# Minibinder substitutions at an Ecp2 domain interface

The target is an Ecp2 effector protein domain-containing protein from Ajellomycetaceae.

Target sequence: MKISTFLVAAVGVVTQAVAAEWPLKFRGSEISCYDNGWSVNGNSPSIFEATAQFCNKYRGRNIDKEGYPPDEIVELKTPQGHPFKLWLYFWSHSQDSVIWDSDLCIKLYQDVIQGCEALKGYDVGRFMGGAARPGPTSWTAGIDCDNSSCPRFRKRFEKKRNTV

Starting binder: DEEVDEFMEELLRRAKAEFKEQYGNNVKNFDFNYFDRIYEKLKKILENRGELTEEVSEYLFAQVLRIFPYMKRKVREQRKKEQ

Here is the predicted structure of the unmutated complex.
Amino acid sequence: MKISTFLVAAVGVVTQAVAAEWPLKFRGSEISCYDNGWSVNGNSPSIFEATAQFCNKYRGRNIDKEGYPPDEIVELKTPQGHPFKLWLYFWSHSQDSVIWDSDLCIKLYQDVIQGCEALKGYDVGRFMGGAARPGPTSWTAGIDCDNSSCPRFRKRFEKKRNTV
Amino acid sequence: DEEVDEFMEELLRRAKAEFKEQYGNNVKNFDFNYFDRIYEKLKKILENRGELTEEVSEYLFAQVLRIFPYMKRKVREQRKKEQ
């Protein structure tokens, strides 16, 4: 009887004007690190090359505010030669048309990739996706596996139940 | 630990369902800070139960954050169909 009231109260009572602090900070960026899905160590092209190519694609362009900022699915290969797909986005929080900021885009991807490796204690080159922004009213850059190409997700708490 | 995981997954499942119900075809008008507000509310629920740690908070934020880009992608797909 009490289960359904949590979500109704949570959604129906939320007030405006409160911006969440993102959990991690790295080199002036706020970042969030995903902790399941896939690993990108040793890929070709590297995720740094892939994100930079995406970020440069729209350099100097005026992005229409009608809510369809660019995103892209990019194919990479593992060291074993297996293809997989990344979903990249770089979306403005502005309600106005904005100029695509390639340099900020590149920096945010570097910050989330390197920041998650540094702050989460992953093995070198292990990165399972994430997002970065300089602040709540700016762009957000995100990287995740494309859902159709992702390996089966494992919950980060599932580790205790595996006997293998 | 397992009880926290199951409870948190149930909260996330319900938040996603309510998000879709409330903001379905209107996702284009949804400001990007909406998931911040959902995250803070879910964080408070876990805190009141004495179950909030930094690890749980980071996981919760990441899961909530993944919902929004997917919903904006679906809005783009819907508008292409309307043309």

All structures and binding outcomes here are computed predictions, and none comes from an assay.

## Helix 3 and the target's strands

The first variant combines N33→A in binder helix 2 with Y70→R in helix 3, and is predicted to be beneficial. N33 only grazes the target, and alanine makes no lasting contact. Y70 brushes target W87, whereas arginine rests against that ring, forms a salt bridge with target D144, and hydrogen-bonds to N147 and the C145 backbone. A long cation plausibly suits this aromatic and acidic patch, although neither substitution is tested alone. This becomes the working design.

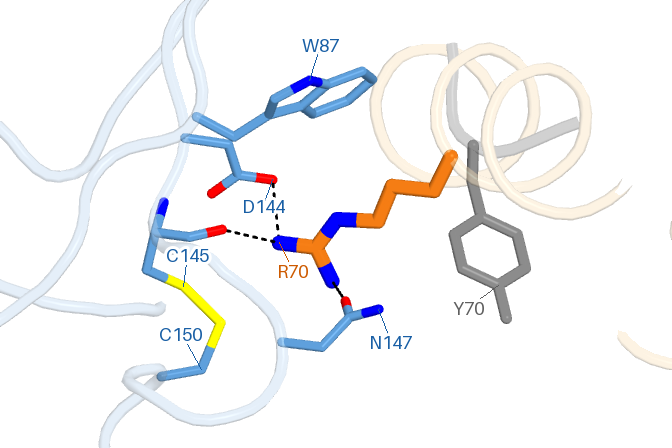
Y70→R near target W87, D144, C145 and N147, with the old side chain gray, the new one orange and target residues blue. Each close-up shows one of several predicted models, with close polar atoms joined by dashes; the discussion ignores those that don't recur across predictions.

With F61→V and R73→F, both in helix 3, predicted binding is far weaker. F61 lies against target W22, P23 and S32, while R73 contacts target Y68, I73 and W87 and pairs with D146. The variant cannot be placed reliably, so its contacts are unknown. Lost aromatic bulk at 61, lost charge at 73, or both could be responsible, and the pair is dropped.

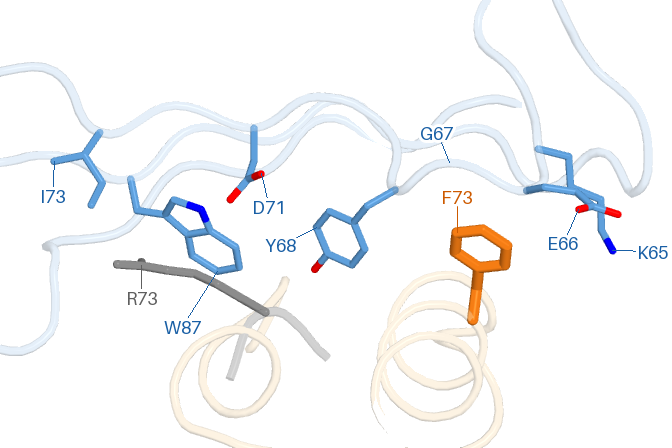
R73→F, overlaid on the earlier pose, near target Y68, I73 and W87.

The helix 3 pair Y59→E and R76→W is predicted to be neutral. Glutamate keeps tyrosine's contact with target R156 but sits near the like charge of target D35. Tryptophan gives up arginine's salt bridge to target D71 while keeping Y68 and adding G67. Ring packing may offset the poorer electrostatics. The working design stands.

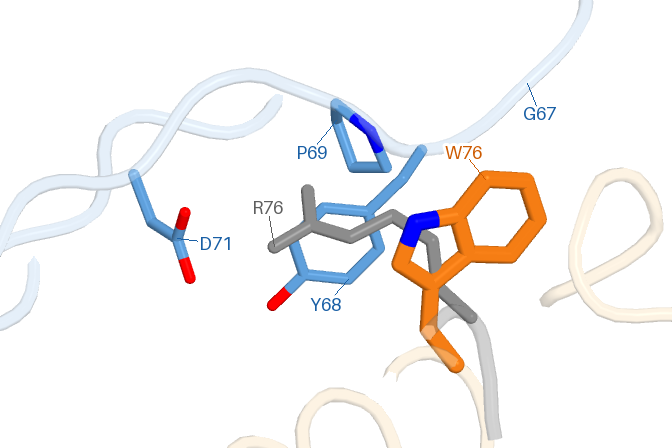
R76→W beside target G67, Y68 and D71.

A62→G with K72→E, on the same helix, is predicted to be highly deleterious and is discarded. Beforehand, A62 meets target Y34, and K72 lies along target Y68 and W91; afterwards, no dependable complex emerges. Glycine may loosen the helix, and glutamate may suit aromatic faces less well than lysine.

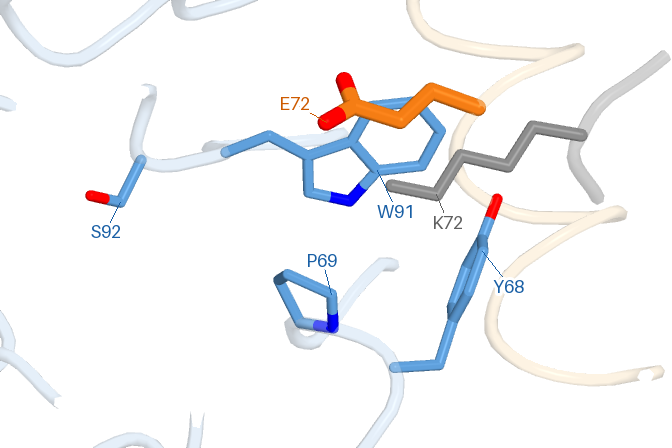
K72→E, overlaid on the earlier pose, near target Y68 and W91.

A variant with Y59→F and R66→I in helix 3 is much less likely to bind, by the model. Y59 touches target R156, while R66 rests on target Y34, hydrogen-bonds to N36 and forms a salt bridge with D144. The new arrangement is uncertain, but an isoleucine side chain cannot make those polar bonds. That makes it a likelier cause than the conservative change at 59. Neither is kept.

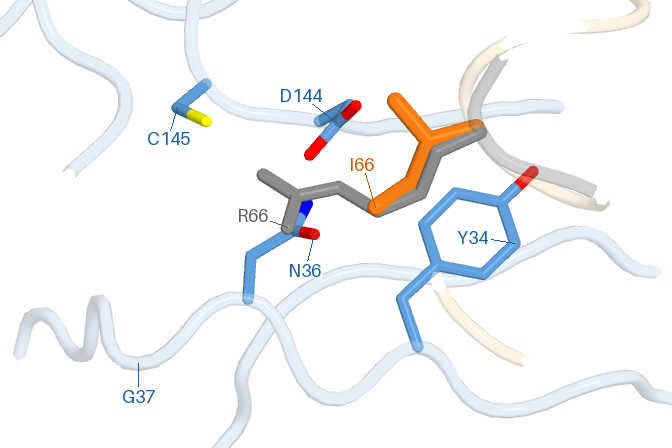
R66→I among target Y34, N36 and D144.

## Helix 2, the preceding loop and the interface edges

F32→I in helix 2 and A62→S in helix 3 are together predicted to be harmless. Phenylalanine reaches target Y89, W91, H93 and T140, while isoleucine retains only H93. Serine meets target Y34 as alanine does. Position 62 apparently accepts a small polar group, and the wider reach of F32 seems dispensable here. With no gain, the working design stays.

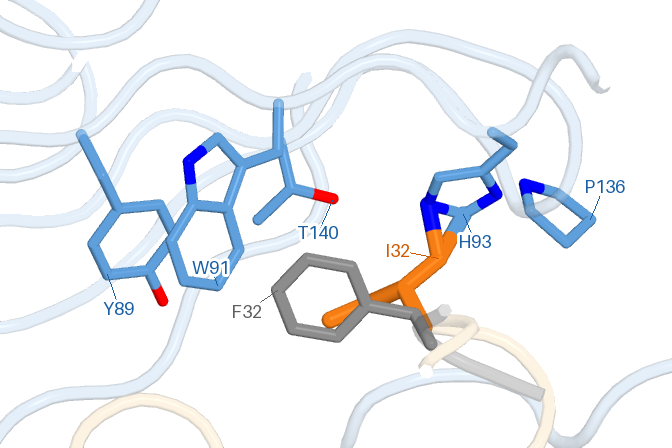
F32→I near target Y89, W91, H93 and T140.

K28→Y in the binder's loop, paired with R76→M in helix 3, is predicted to bind far more weakly. K28 only skims target K65 and E66, whereas R76 contacts target Y68 and pairs with D71. The variant has no trustworthy placement and is set aside. The old contacts do not settle why, since the earlier tryptophan variant loses the same salt bridge without a net penalty.

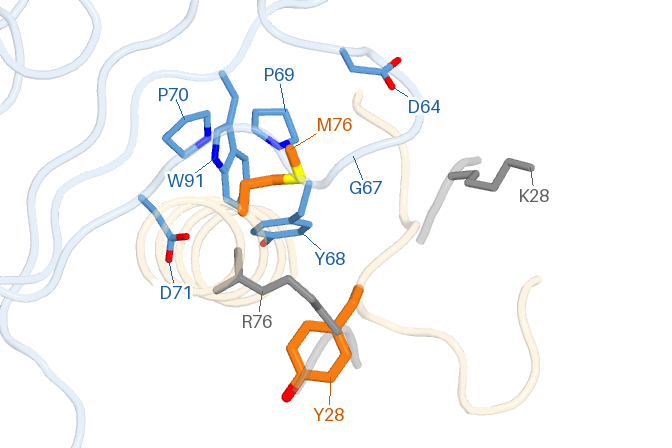
K28→Y and R76→M, overlaid on the earlier pose, near target Y68 and D71.

Combining F30→T in the loop with F35→H in helix 2 is predicted to be very harmful. F30 has no persistent target contact and F35 merely brushes target W22, so the interface explains little, and the new contacts are unresolved. These rings may support the binder's own core, where polar replacements would fit poorly. Both phenylalanines stay.

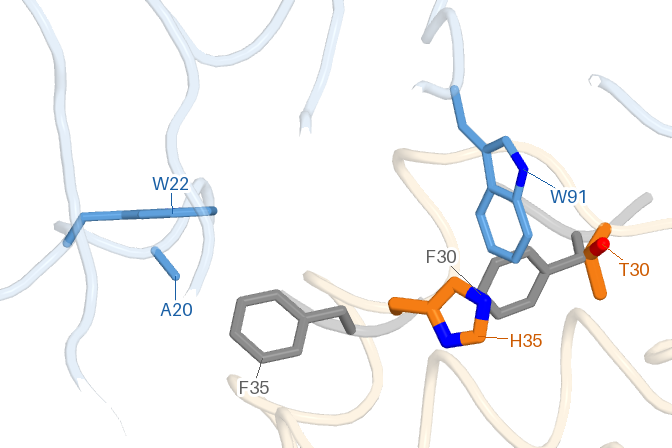
F30→T and F35→H, overlaid on the earlier pose, with target A20, W22 and W91.

For D5→L in helix 1 and E40→K in helix 2, predicted binding is much weaker. D5 sits against target F157 and E40 grazes target A20, but the variant finds no convincing orientation. These modest contacts do not explain the drop, though the shift toward positive charge might contribute. The pair is rejected.

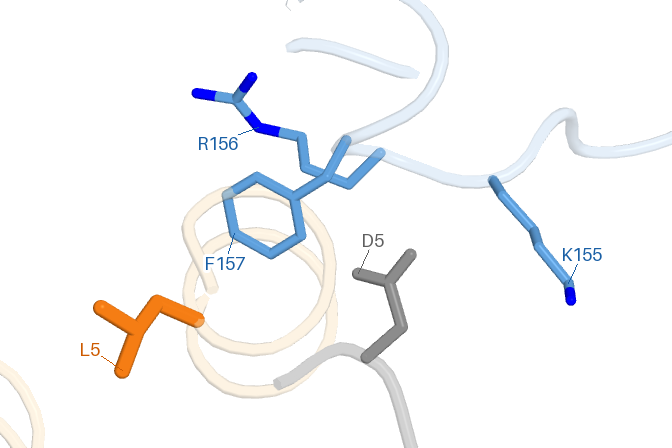
D5→L, overlaid on the earlier pose, near target K155, R156 and F157.

The variant with D36→Q in helix 2 and R76→Y in helix 3 is predicted to bind more tightly. Glutamine keeps aspartate's hydrogen bond to the target A20 backbone but loses its packing against A19 and A20. Tyrosine lies against target G67 and Y68, without the D71 salt bridge. The binder also shifts, settling R66 against target D144 and R73 against target Y68. The benefit may come from this overall fit, and both substitutions enter the working design.

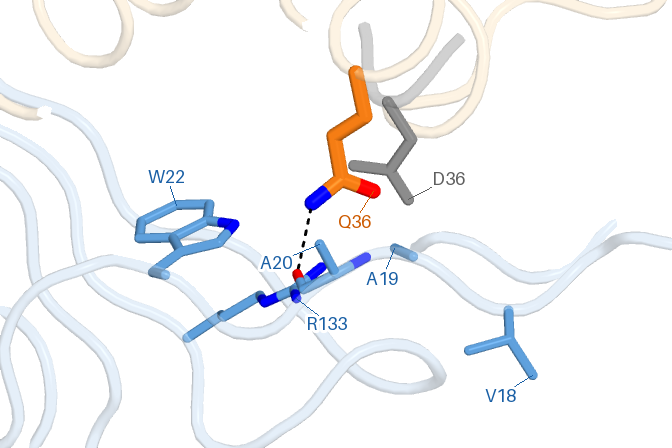
D36→Q near target A19, A20, W22 and R133.

## The aromatic surface and the target's flanking segments

E55→Y with R73→W, both in helix 3, is predicted to be strongly deleterious. E55 has no stable contact at this stage, while R73 touches target Y68, I73 and W87. No reliable complex results, and neither change is retained. Both aromatic replacements at 73 accompany large losses, suggesting that flexibility or charge matters there, though each comes with another substitution.

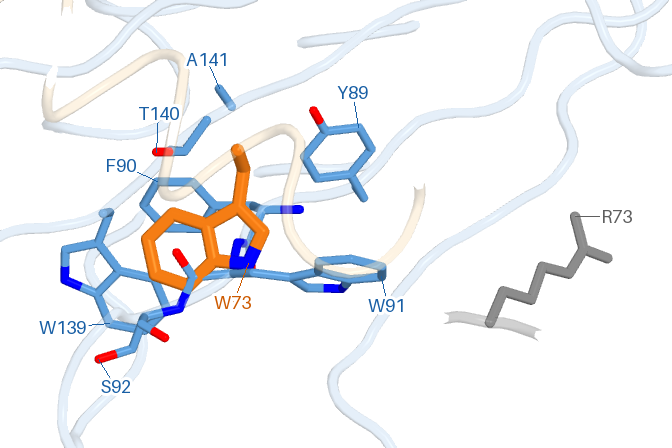
R73→W, overlaid on the earlier pose, with target Y89, W91 and T140.

With R13→E in helix 1 and P69→Y in helix 3, predicted binding is stronger. Position 13 makes no sustained target contact in either form. Tyrosine keeps proline's contacts with target W87, Y89 and W91 and extends to H93 and T140, hydrogen-bonding to both. The binder repositions: E9 pairs with target R154 and E55 with target K155, while R70 loses target W87 and C145. Fuller coverage of the aromatic surface and removal of a mid-helix proline are plausible causes, though E13 may contribute. The working design takes both.

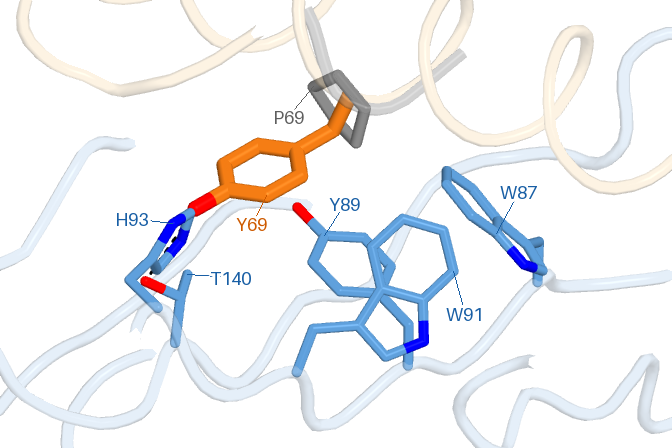
P69→Y among target W87, Y89, W91, H93 and T140.

F32→E in helix 2 plus Y76→R in helix 3 is predicted to be neutral. Glutamate trades packing against target W22 and H93 for a salt bridge with R133. Arginine keeps tyrosine's contacts with target Y68 and W91, pairs with D71, and hydrogen-bonds to the Y68 and P69 backbones. Polar gains seem to balance the lost rings, and the variant is not adopted.

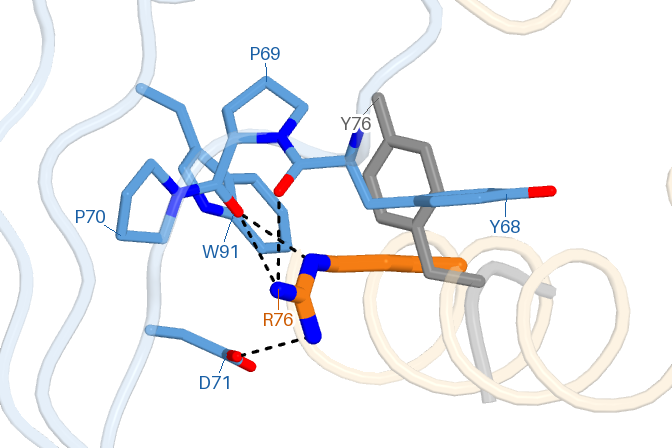
Y76→R beside target Y68, P69, D71 and W91.

Pairing Y76→R with Y59→R instead leaves predicted binding about the same. Y59 lies against target D35, K155 and F157, whereas R59 forms a salt bridge with D35. R76 now touches target P69 and W91, and the shifted binder loses the salt bridges made by E9 and E55. The new charge pair may compensate for these losses. The working design keeps both tyrosines.

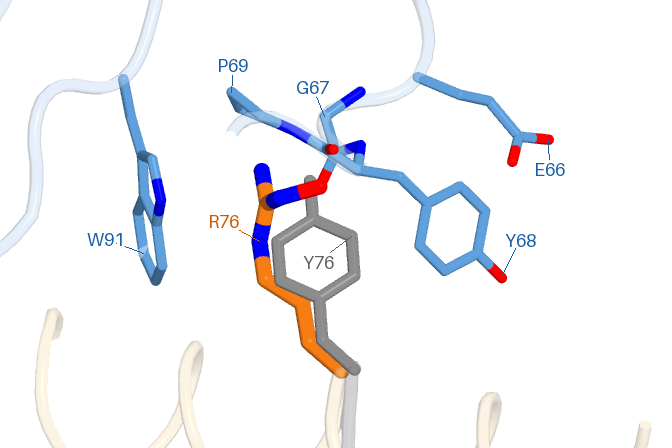
Y76→R near target G67, Y68, P69 and W91.

V4→A in helix 1 with E58→M in helix 3 is predicted to be harmless. Alanine scarcely reaches target F157, against which valine sits. Methionine keeps target L24 and adds P23 but forfeits glutamate's salt bridge to K120. Elsewhere, binder R70 and R73 gain contacts while R66 loses its salt bridge to target D144. The changes appear to cancel, and neither substitution is carried forward.

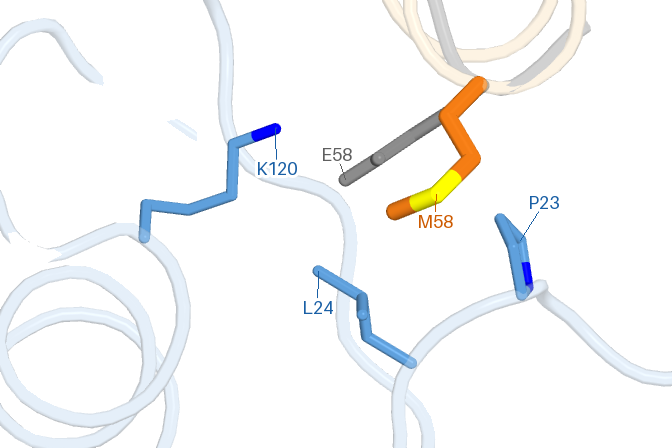
E58→M beside target P23, L24 and K120.

## The whole interface

The best design carries R13→E, N33→A, D36→Q, P69→Y, Y70→R and R76→Y. By the model, it is far more likely to bind than the starting binder, and its interface is predicted with confidence.

Final binder: DEEVDEFMEELLERAKAEFKEQYGNNVKNFDFAYFQRIYEKLKKILENRGELTEEVSEYLFAQVLRIFYRMKRKVYEQRKKEQ

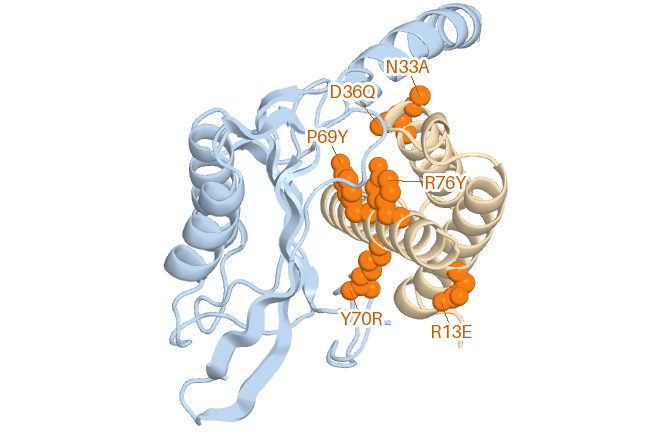
The final complex, with the target pale blue, the binder pale orange and side chains that differ from the start as orange spheres.

The predictions favor an interface carried by binder helix 3, with the caveat that every substitution is tested in a pair. Aromatic side chains suit position 61 against target W22 and P23, and position 69 across target W87, Y89 and W91, where tyrosine also bonds to H93 and T140. Arginines at 66, 70 and 73 suit the patch where target D144 and D146 adjoin Y34 and W87.

Near target Y68, binder position 76 is tyrosine in the best design and also accepts arginine or tryptophan. Position 62 accommodates alanine or serine, while 32, 58 and 59 allow trades between packing and charge pairing.

The predictions argue against shrinking binder F61, putting hydrophobic residues at 66 or 73, and making F30 and F35 polar. They also disfavor A62→G with K72→E, K28→Y with R76→M, and D5→L with E40→K.